Target, a helix-turn-helix domain protein from Spirochaetales: MSSVDIRKIFGENVKYYRKKSGMSQEQFAEKLEISPNHLSVIETGGKFVTYKLLERIVAAFDVMPAALFFTPGTASFDDTLQNKINSIIKEELETATLEISKRLAKL

Starting nanobody: QVQLQESGGGLVQAGGSLRLSCAVSGSSVRLIRYDWYRQAPGKQRELVASLFGKALTNYADSVKGRFTITRDNAKNTVYLQMNSLKPEDTAVYYCHATSDRAFGGYYEPDYWGQGTQVTVSS

In silico complex, binder last:
């Protein structure tokens, strides 16, 4: 992205953390004391938020405010692919640890 | 590196209570979600309870009203209070945590404990 679209970046991060928390738009809107339609417009980047609503969102997710402006790297992996890559790395490290232990036991 | 260590499992009679603890150490990344899973012999591992951030909780239907997940930030410990235990709750219980993608968790998405046995006798 050559220019910054703050509303779209913010909205996508709000949607991301809401889904990770297991809440529907209706459930989260209730916690924020806004309408579900208002939350939907925020998540799609149609409107930004007041500082007070921003503070409520930060408190509800218990994230640092900077997390709501996180932009994934330019290599652009979705979270599922990146999580799968990280899982493979963990598996290979565990396998290597077991192999090292076997070789040491033969000494 | 992040390590999770469970404790508090054991043998208890039906109707009894246990509190599981999950001590979190080596916090080089921010953790945003904590879960308890369980696995009974011959069954798939299932999510029992989750805590996102400070207060956003979810529970499996089979444990709602009986189990409570909490976190003590000062002790860096997550708890599962299990009340009114049933023989069906017998399983190995695992602590699980998910990293915040914005603060290093993008490359290290989750962590697992080694598990603690809970056995509920009839």
């Amino acid at each position: 992205m050559s220019s910054v679209d703050i509303r779209k970046i913010f909205g996508e991060n709000v949607k991301y953390y809401r889904k990770k928390s297991g809440m529907s738009q209706e459930q989260f809107a209730e916690k924020l004391e806004i309408s579900p339609n208002h939350l939907s417009v925020i998540e799609t980047g149609g409107k930004f938020v007041t500082y007070k609503l921003l503070e409520r969102i930060v408190a509800a997710f218990d994230v640092m405010p900077a997390a709501l402006f996180f932009t994934p790297g330019t290599a652009s992996f979705d979270d599922t692919l990146q999580n799968k890559i990280n899982s493979i790395i963990k598996e290979e490290l565990e396998t290597a640890t077991l192999e090292i232990s076997k070789r040491l036991a033969k000494l | 590196q992040v390590q999770l260590q469970e404790s508090g499992g054991g043998l208890v009679q039906a109707g009894g209570s246990l509190r599981l603890s999950c001590a979190v150490s080596g916090s080089s990344v921010r953790l945003i979600r904590y879960d308890w899973y369980r696995q009974a012999p011959g069954k798939q591992r299932e999510l029992v309870a989750s805590l996102f951030g400070k207060a956003l909780t979810n529970y499996a239907d089979s444990v709602k009203g009986r189990f409570t997940i909490t976190r003590d930030n000062a002790k860096n410990t997550v708890y599962l209070q299990m009340n009114s235990l049933k023989p069906e709750d017998t399983a190995v219980y695992y602590c699980h945590a998910t990293s915040d993608r914005a603060f290093g968790g993008y490359y290290e998405p989750d962590y697992w404990g080694q598990g603690t046995q809970v056995t509920v006798s009839s």

The site is mostly helical. The nanobody's CDR1 and CDR2 loops lie against target K20, S21, M23, K31 and the stretch from A60 to V63, while CDR3 reaches from target N13 and Y17 past F70 to N86 and K90. Numbering is sequential along each chain, with no antibody scheme. All structures and binding effects here are predicted; none are measured. Each round edits the template, meaning the best design so far, and is compared with it.

Would Y106→N, in CDR3, be expected to raise or lower binding? Neither, most likely. The tyrosine packs against target Q82, with a backbone hydrogen bond to N86. Asparagine instead bonds to the backbone of target G73, apparently an even trade. The template stands.

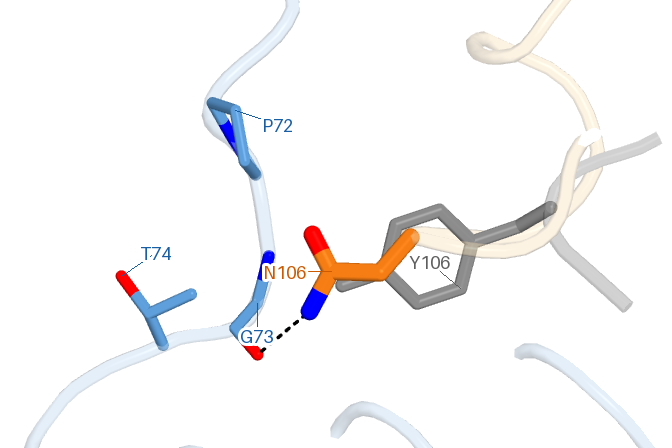
Y106→N near target P72, G73 and T74, with the old side chain gray, the new one orange and target residues blue. In every panel, a dashed line is a polar contact in that particular model; the text counts only contacts that most of the models share.

Does predicted binding get worse or better with Y107→L, next along CDR3? Most likely neither. A backbone hydrogen bond to target N86 gives way to hydrophobic contact with L93, and the edit is dropped.

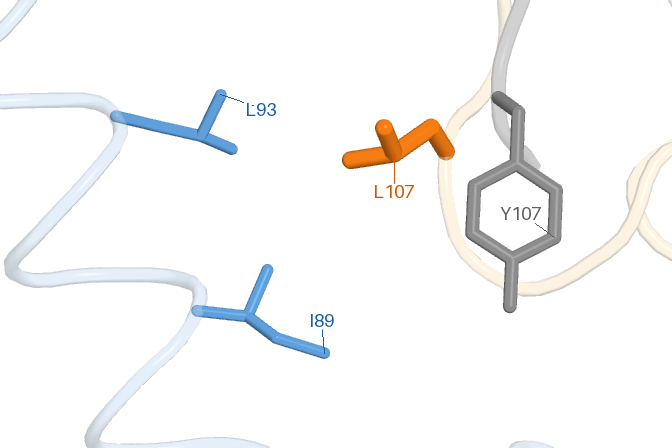
Y107→L near target I89 and L93.

If R33→W were made in CDR1, would the nanobody lose grip? Yes, its predicted grip loosens. Arginine hydrogen-bonds to the backbone of target K20, whereas the tryptophan variant finds no reliable placement. A rigid, bulky ring may not fit where a flexible chain does. R33 stays.

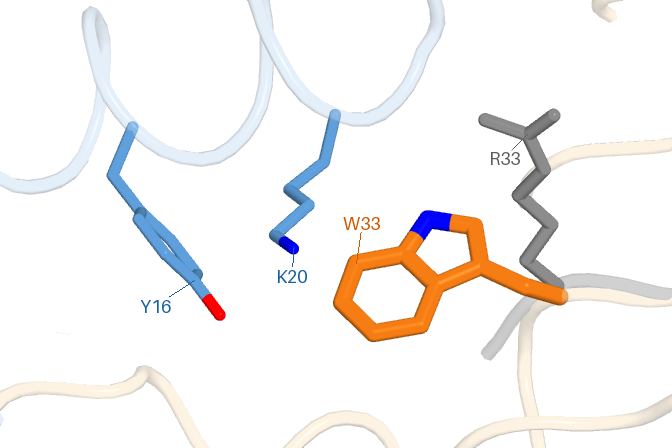
R33→W near target Y16 and K20.

Is L56→I, in CDR2, predicted to be beneficial, detrimental or neutral? Beneficial, and it joins the template. Leucine rests on target M23, K31, A60 and F61, while isoleucine rests on S21 and M23. Both are hydrophobic, but isoleucine branches nearer the backbone, a shape that may suit this patch better.

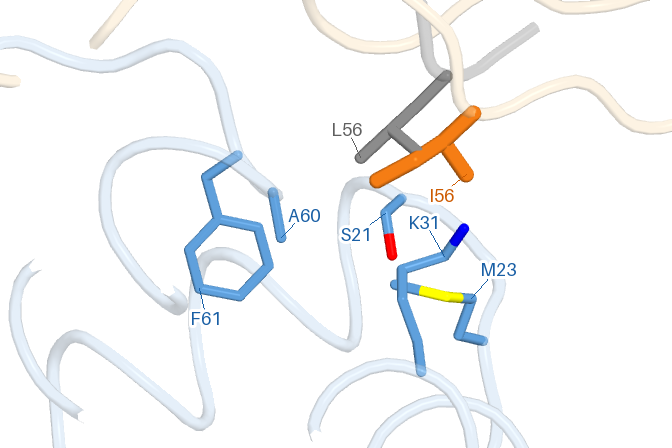
L56→I among target S21, M23, K31, A60 and F61.

Is predicted binding better after R33→K, or not? Not better; about the same. Lysine only grazes target K20, losing arginine's hydrogen bond. That bond therefore seems dispensable when the side chain remains flexible and positive. The template keeps arginine.

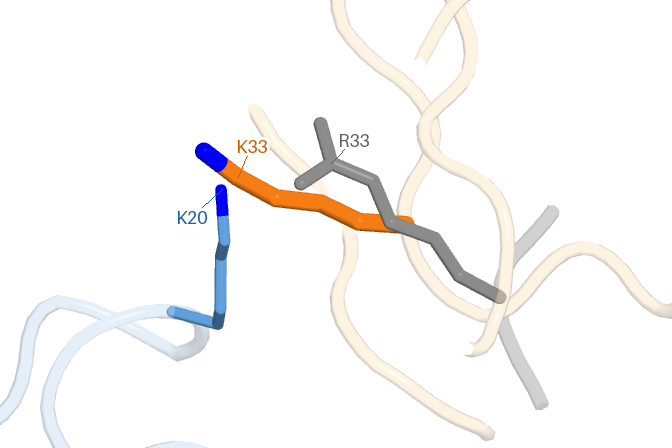
R33→K beside target K20.

Would Y107→R with D110→Y, both in CDR3, be expected to raise or lower binding? They would likely leave it unchanged. Neither position holds a steady contact in the current template. Arginine adds a salt bridge to target D79 and tyrosine a hydrogen bond to K20, but these may only repay the cost of displacing water. Neither edit is kept.

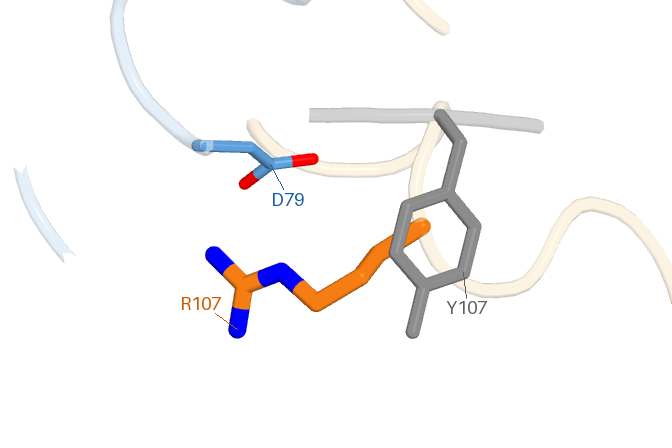
Y107→R near target D79.

Does modelled binding get worse or better with Y107→W and D110→E? Most likely neither. Tryptophan settles on hydrophobic target I89 and L93, while glutamate, like the aspartate before it, finds no lasting partner. The contacts do not explain why the added packing brings no gain. The template is unchanged.

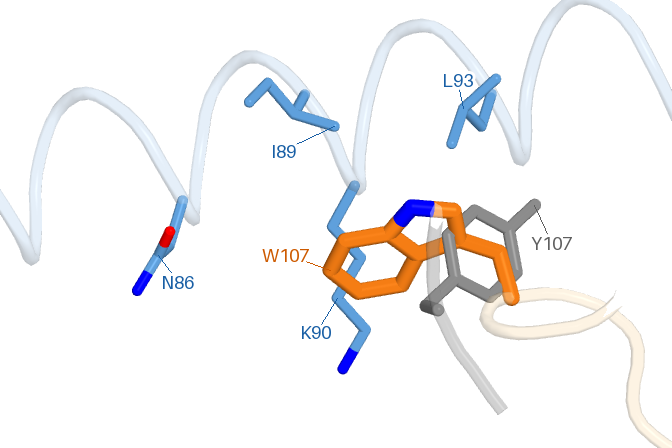
Y107→W against target N86, I89, K90 and L93.

With R30→N in CDR1 and E108→D in CDR3, would the nanobody lose grip? No, its predicted grip stays about the same. Position 30 loses its hydrogen bond to the backbone of target D62, while the previously unengaged position 108 now touches Q82 and bonds to N86. The nanobody also shifts, with its F103 leaving target M64 for L93. Gains and losses may cancel, and the pair is set aside.

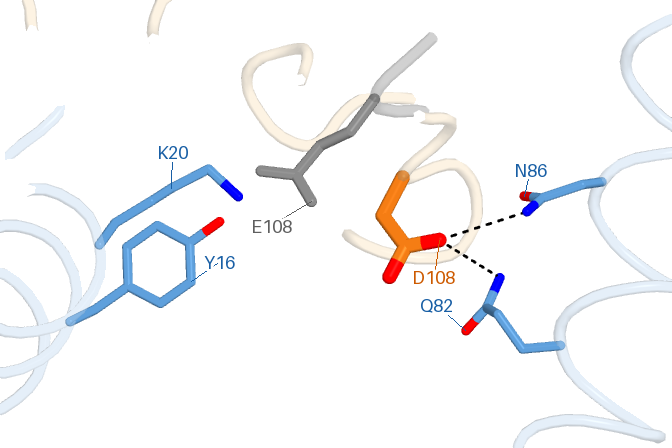
E108→D near target Y16, K20, Q82 and N86.

Is R101→A with E108→I, both in CDR3, predicted to be beneficial, detrimental or neutral? Strongly detrimental, so both are discarded. R101 forms a salt bridge with target E12, hydrogen-bonds to N13 and lies against Y16 and F70, whereas E108 has no steady contact. The variant cannot be placed with confidence. Losing arginine's charge and reach is the likelier cause, though the pairing leaves that unproven.

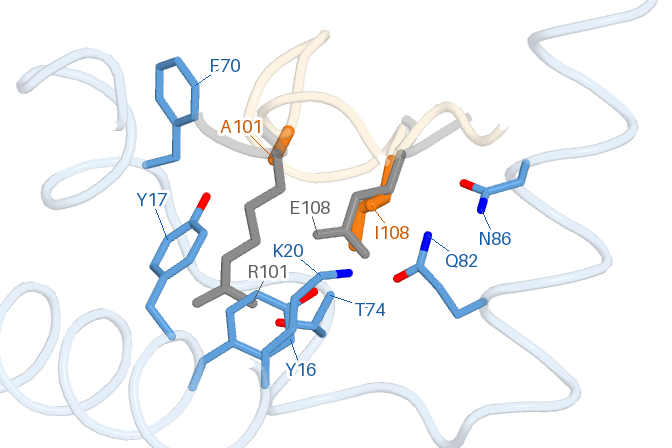
R101→A and E108→I near target Y16, Y17, K20, F70 and N86.

Is predicted binding better after R30→Y with E108→W, or not? Not; it is worse. Position 30 trades its hydrogen bond at target D62 for packing on L93, and tryptophan finds no steady partner. Either ring, or the charges removed, could be responsible. Neither edit is kept.

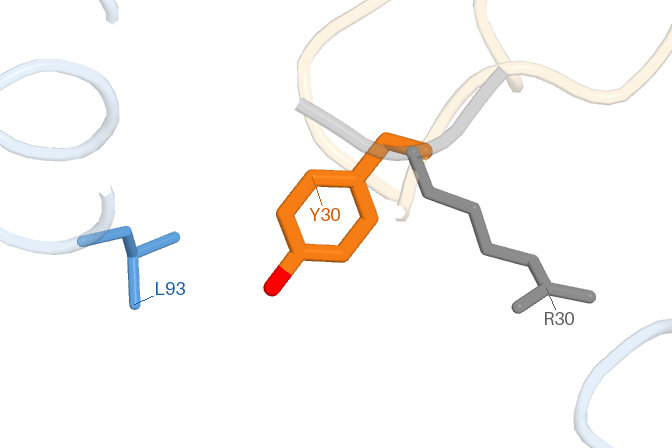
R30→Y near target L93.

Would I56→Y in CDR2 with A102→N in CDR3 be expected to raise or lower binding? Lower it, most likely. Tyrosine keeps target M23 and reaches K31 and A60 but leaves S21, rather like the original leucine. Alanine packs on target A67 and F70; asparagine keeps F70 and hydrogen-bonds to N13, Y17 and the A67 backbone. Extra bulk or buried polarity may outweigh those bonds, and the template stands.

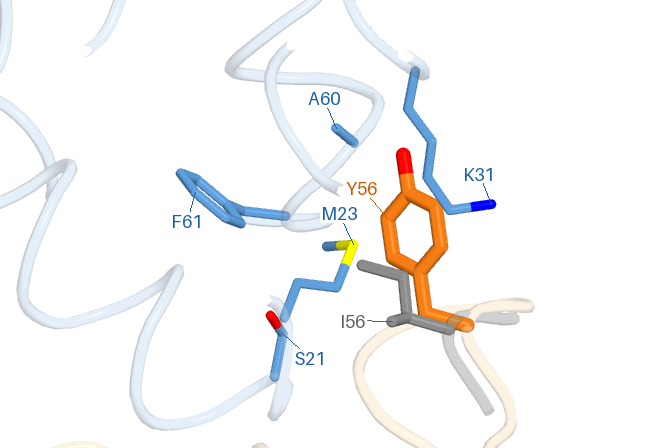
I56→Y among target S21, M23, K31, A60 and F61.

Does predicted binding get worse or better with R30→K and I32→L, both in CDR1? Better, most likely, and both enter the template. Lysine keeps the hydrogen bond to the backbone of target D62 and adds a salt bridge to its acidic side chain. Isoleucine only brushes target F61, D62 and V63, whereas leucine packs on Y17. CDR3 also resettles: A102 leaves target A67 and F70, F103 moves from M64 to L93, G104 bonds backbone to backbone with G73, and Y106 meets T74. The credit cannot be divided between the edits.

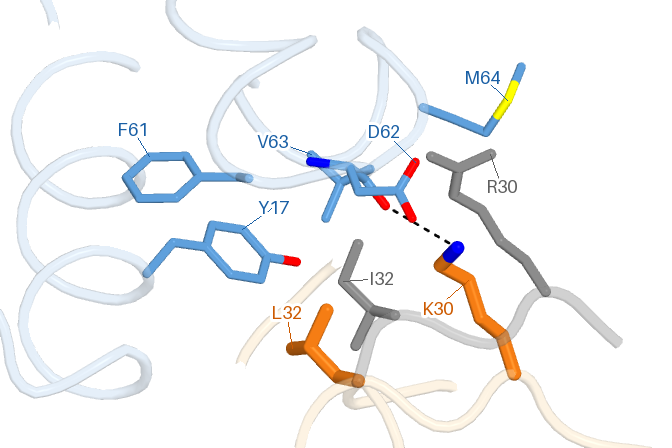
R30→K and I32→L near target Y17, F61, D62, V63 and M64.

If I56→N were made, would the nanobody lose grip? Yes, its predicted grip loosens greatly. Isoleucine now lies against target S21, M23 and K31, while the asparagine variant has no dependable pose. The two side chains are similar in size, which suggests that this patch needs a nonpolar partner. I56 stays.

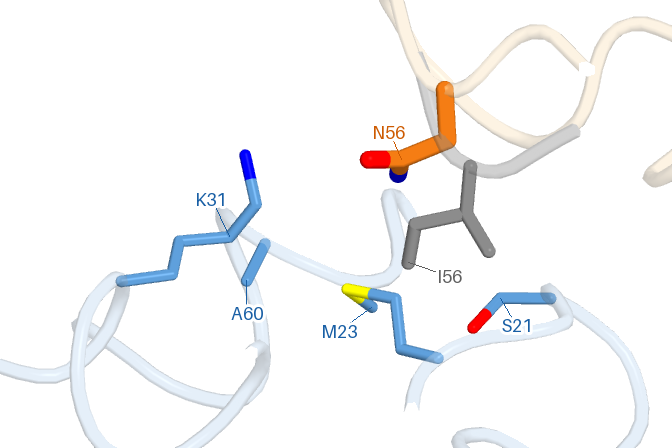
I56→N near target S21, M23, K31 and A60.

Is S28→T in CDR1 with G105→E in CDR3 predicted to be beneficial, detrimental or neutral? Strongly detrimental, and both are dropped. Position 28 makes no steady contact either way. Glycine skims target F70 and T74, and glutamate only F70. Nearby, the nanobody's F103 loses target I89, G104 loses G73 and Y106 loses T74. The loop may need glycine's small size and flexibility, though that edit is not tested alone.

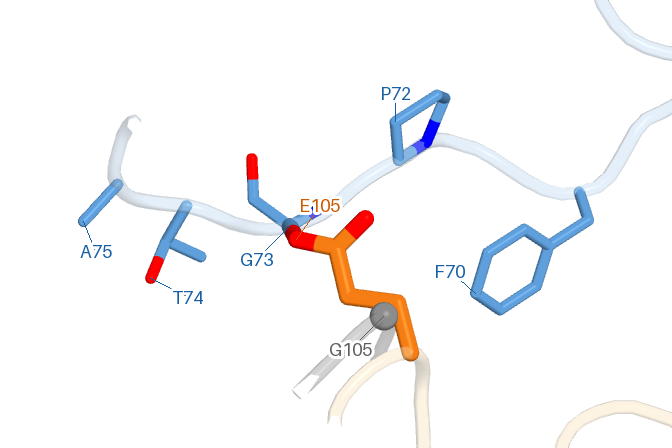
G105→E near target F70, P72, G73, T74 and A75.

Is predicted binding better after Y106→P with Y107→Q, or not? Not; it is far worse. In this template, Y106 packs on target T74, F77 and I85 and makes a backbone hydrogen bond to Q82, while Y107 lies along N86, I89, K90 and L93. Neither replacement holds a contact, and the nanobody shifts, its F103 returning to target M64. Losing both rings probably strips away hydrophobic packing, and proline may also distort the loop. The tyrosines stay.

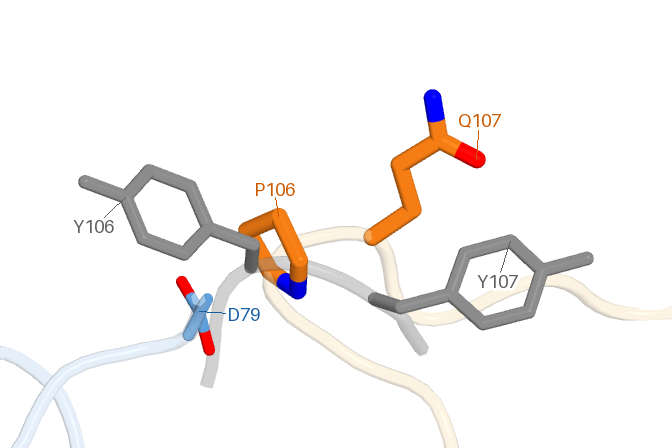
Y106→P and Y107→Q, with target D79 drawn.

Would A55→D in CDR2 with S99→A in CDR3 be expected to raise or lower binding? Raise it, most likely, and both are kept. Position 55, previously unengaged, forms a salt bridge with target K31, while position 99 has no steady contact before or after. The nanobody's E108 gains target Q82 and its D110 pairs with K90, though L32 leaves Y17. The new charge pairs are a plausible cause, but an indirect effect of A99 is possible.

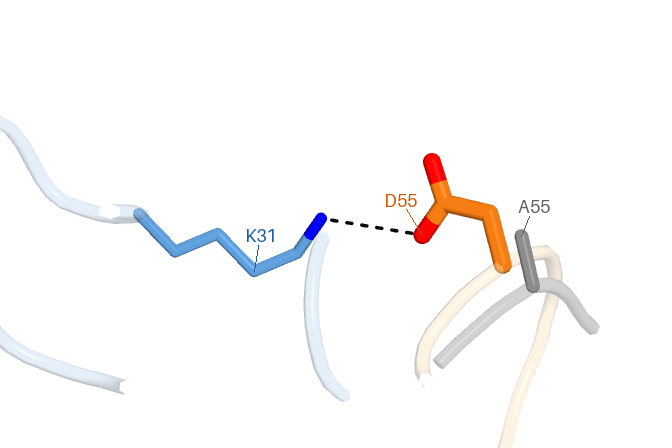
A55→D beside target K31.

The best design overall carries R30→K, I32→L, A55→D, L56→I and S99→A. It is predicted to bind far better than the start, with moderate confidence in its modelled interface.

Final nanobody: QVQLQESGGGLVQAGGSLRLSCAVSGSSVKLLRYDWYRQAPGKQRELVASLFGKDITNYADSVKGRFTITRDNAKNTVYLQMNSLKPEDTAVYYCHATADRAFGGYYEPDYWGQGTQVTVSS

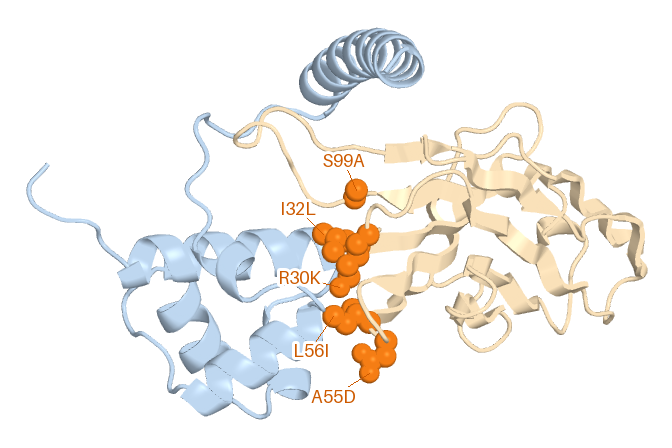
The final complex, with the target pale blue, the nanobody pale orange and side chains that differ from the start as orange spheres.

The predictions favor a compact hydrophobic side chain at nanobody position 56, against target S21, M23 and K31. Isoleucine does best there, with F52 packing nearby. They also favor complementary charges, K30 facing target D62 and D55 facing K31, although each arrives alongside another edit. Position 33 accepts a flexible, positive side chain.

In CDR3, they favor keeping R101 against target N13, Y16 and F70, and glycines at 104 and 105 beside the target's G73 loop. F103, Y106 and Y107 cover target F77, I89 and L93. Each tyrosine tolerates replacement in earlier templates, but once the loop resettles, replacing them together is costly in the models.

The predictions argue against tryptophan at 33 and asparagine at 56. With less certainty, because the edits are paired, they also discourage aromatic rings at 30, 56 and 108, asparagine at 102, alanine at 101, glutamate at 105 and proline at 106.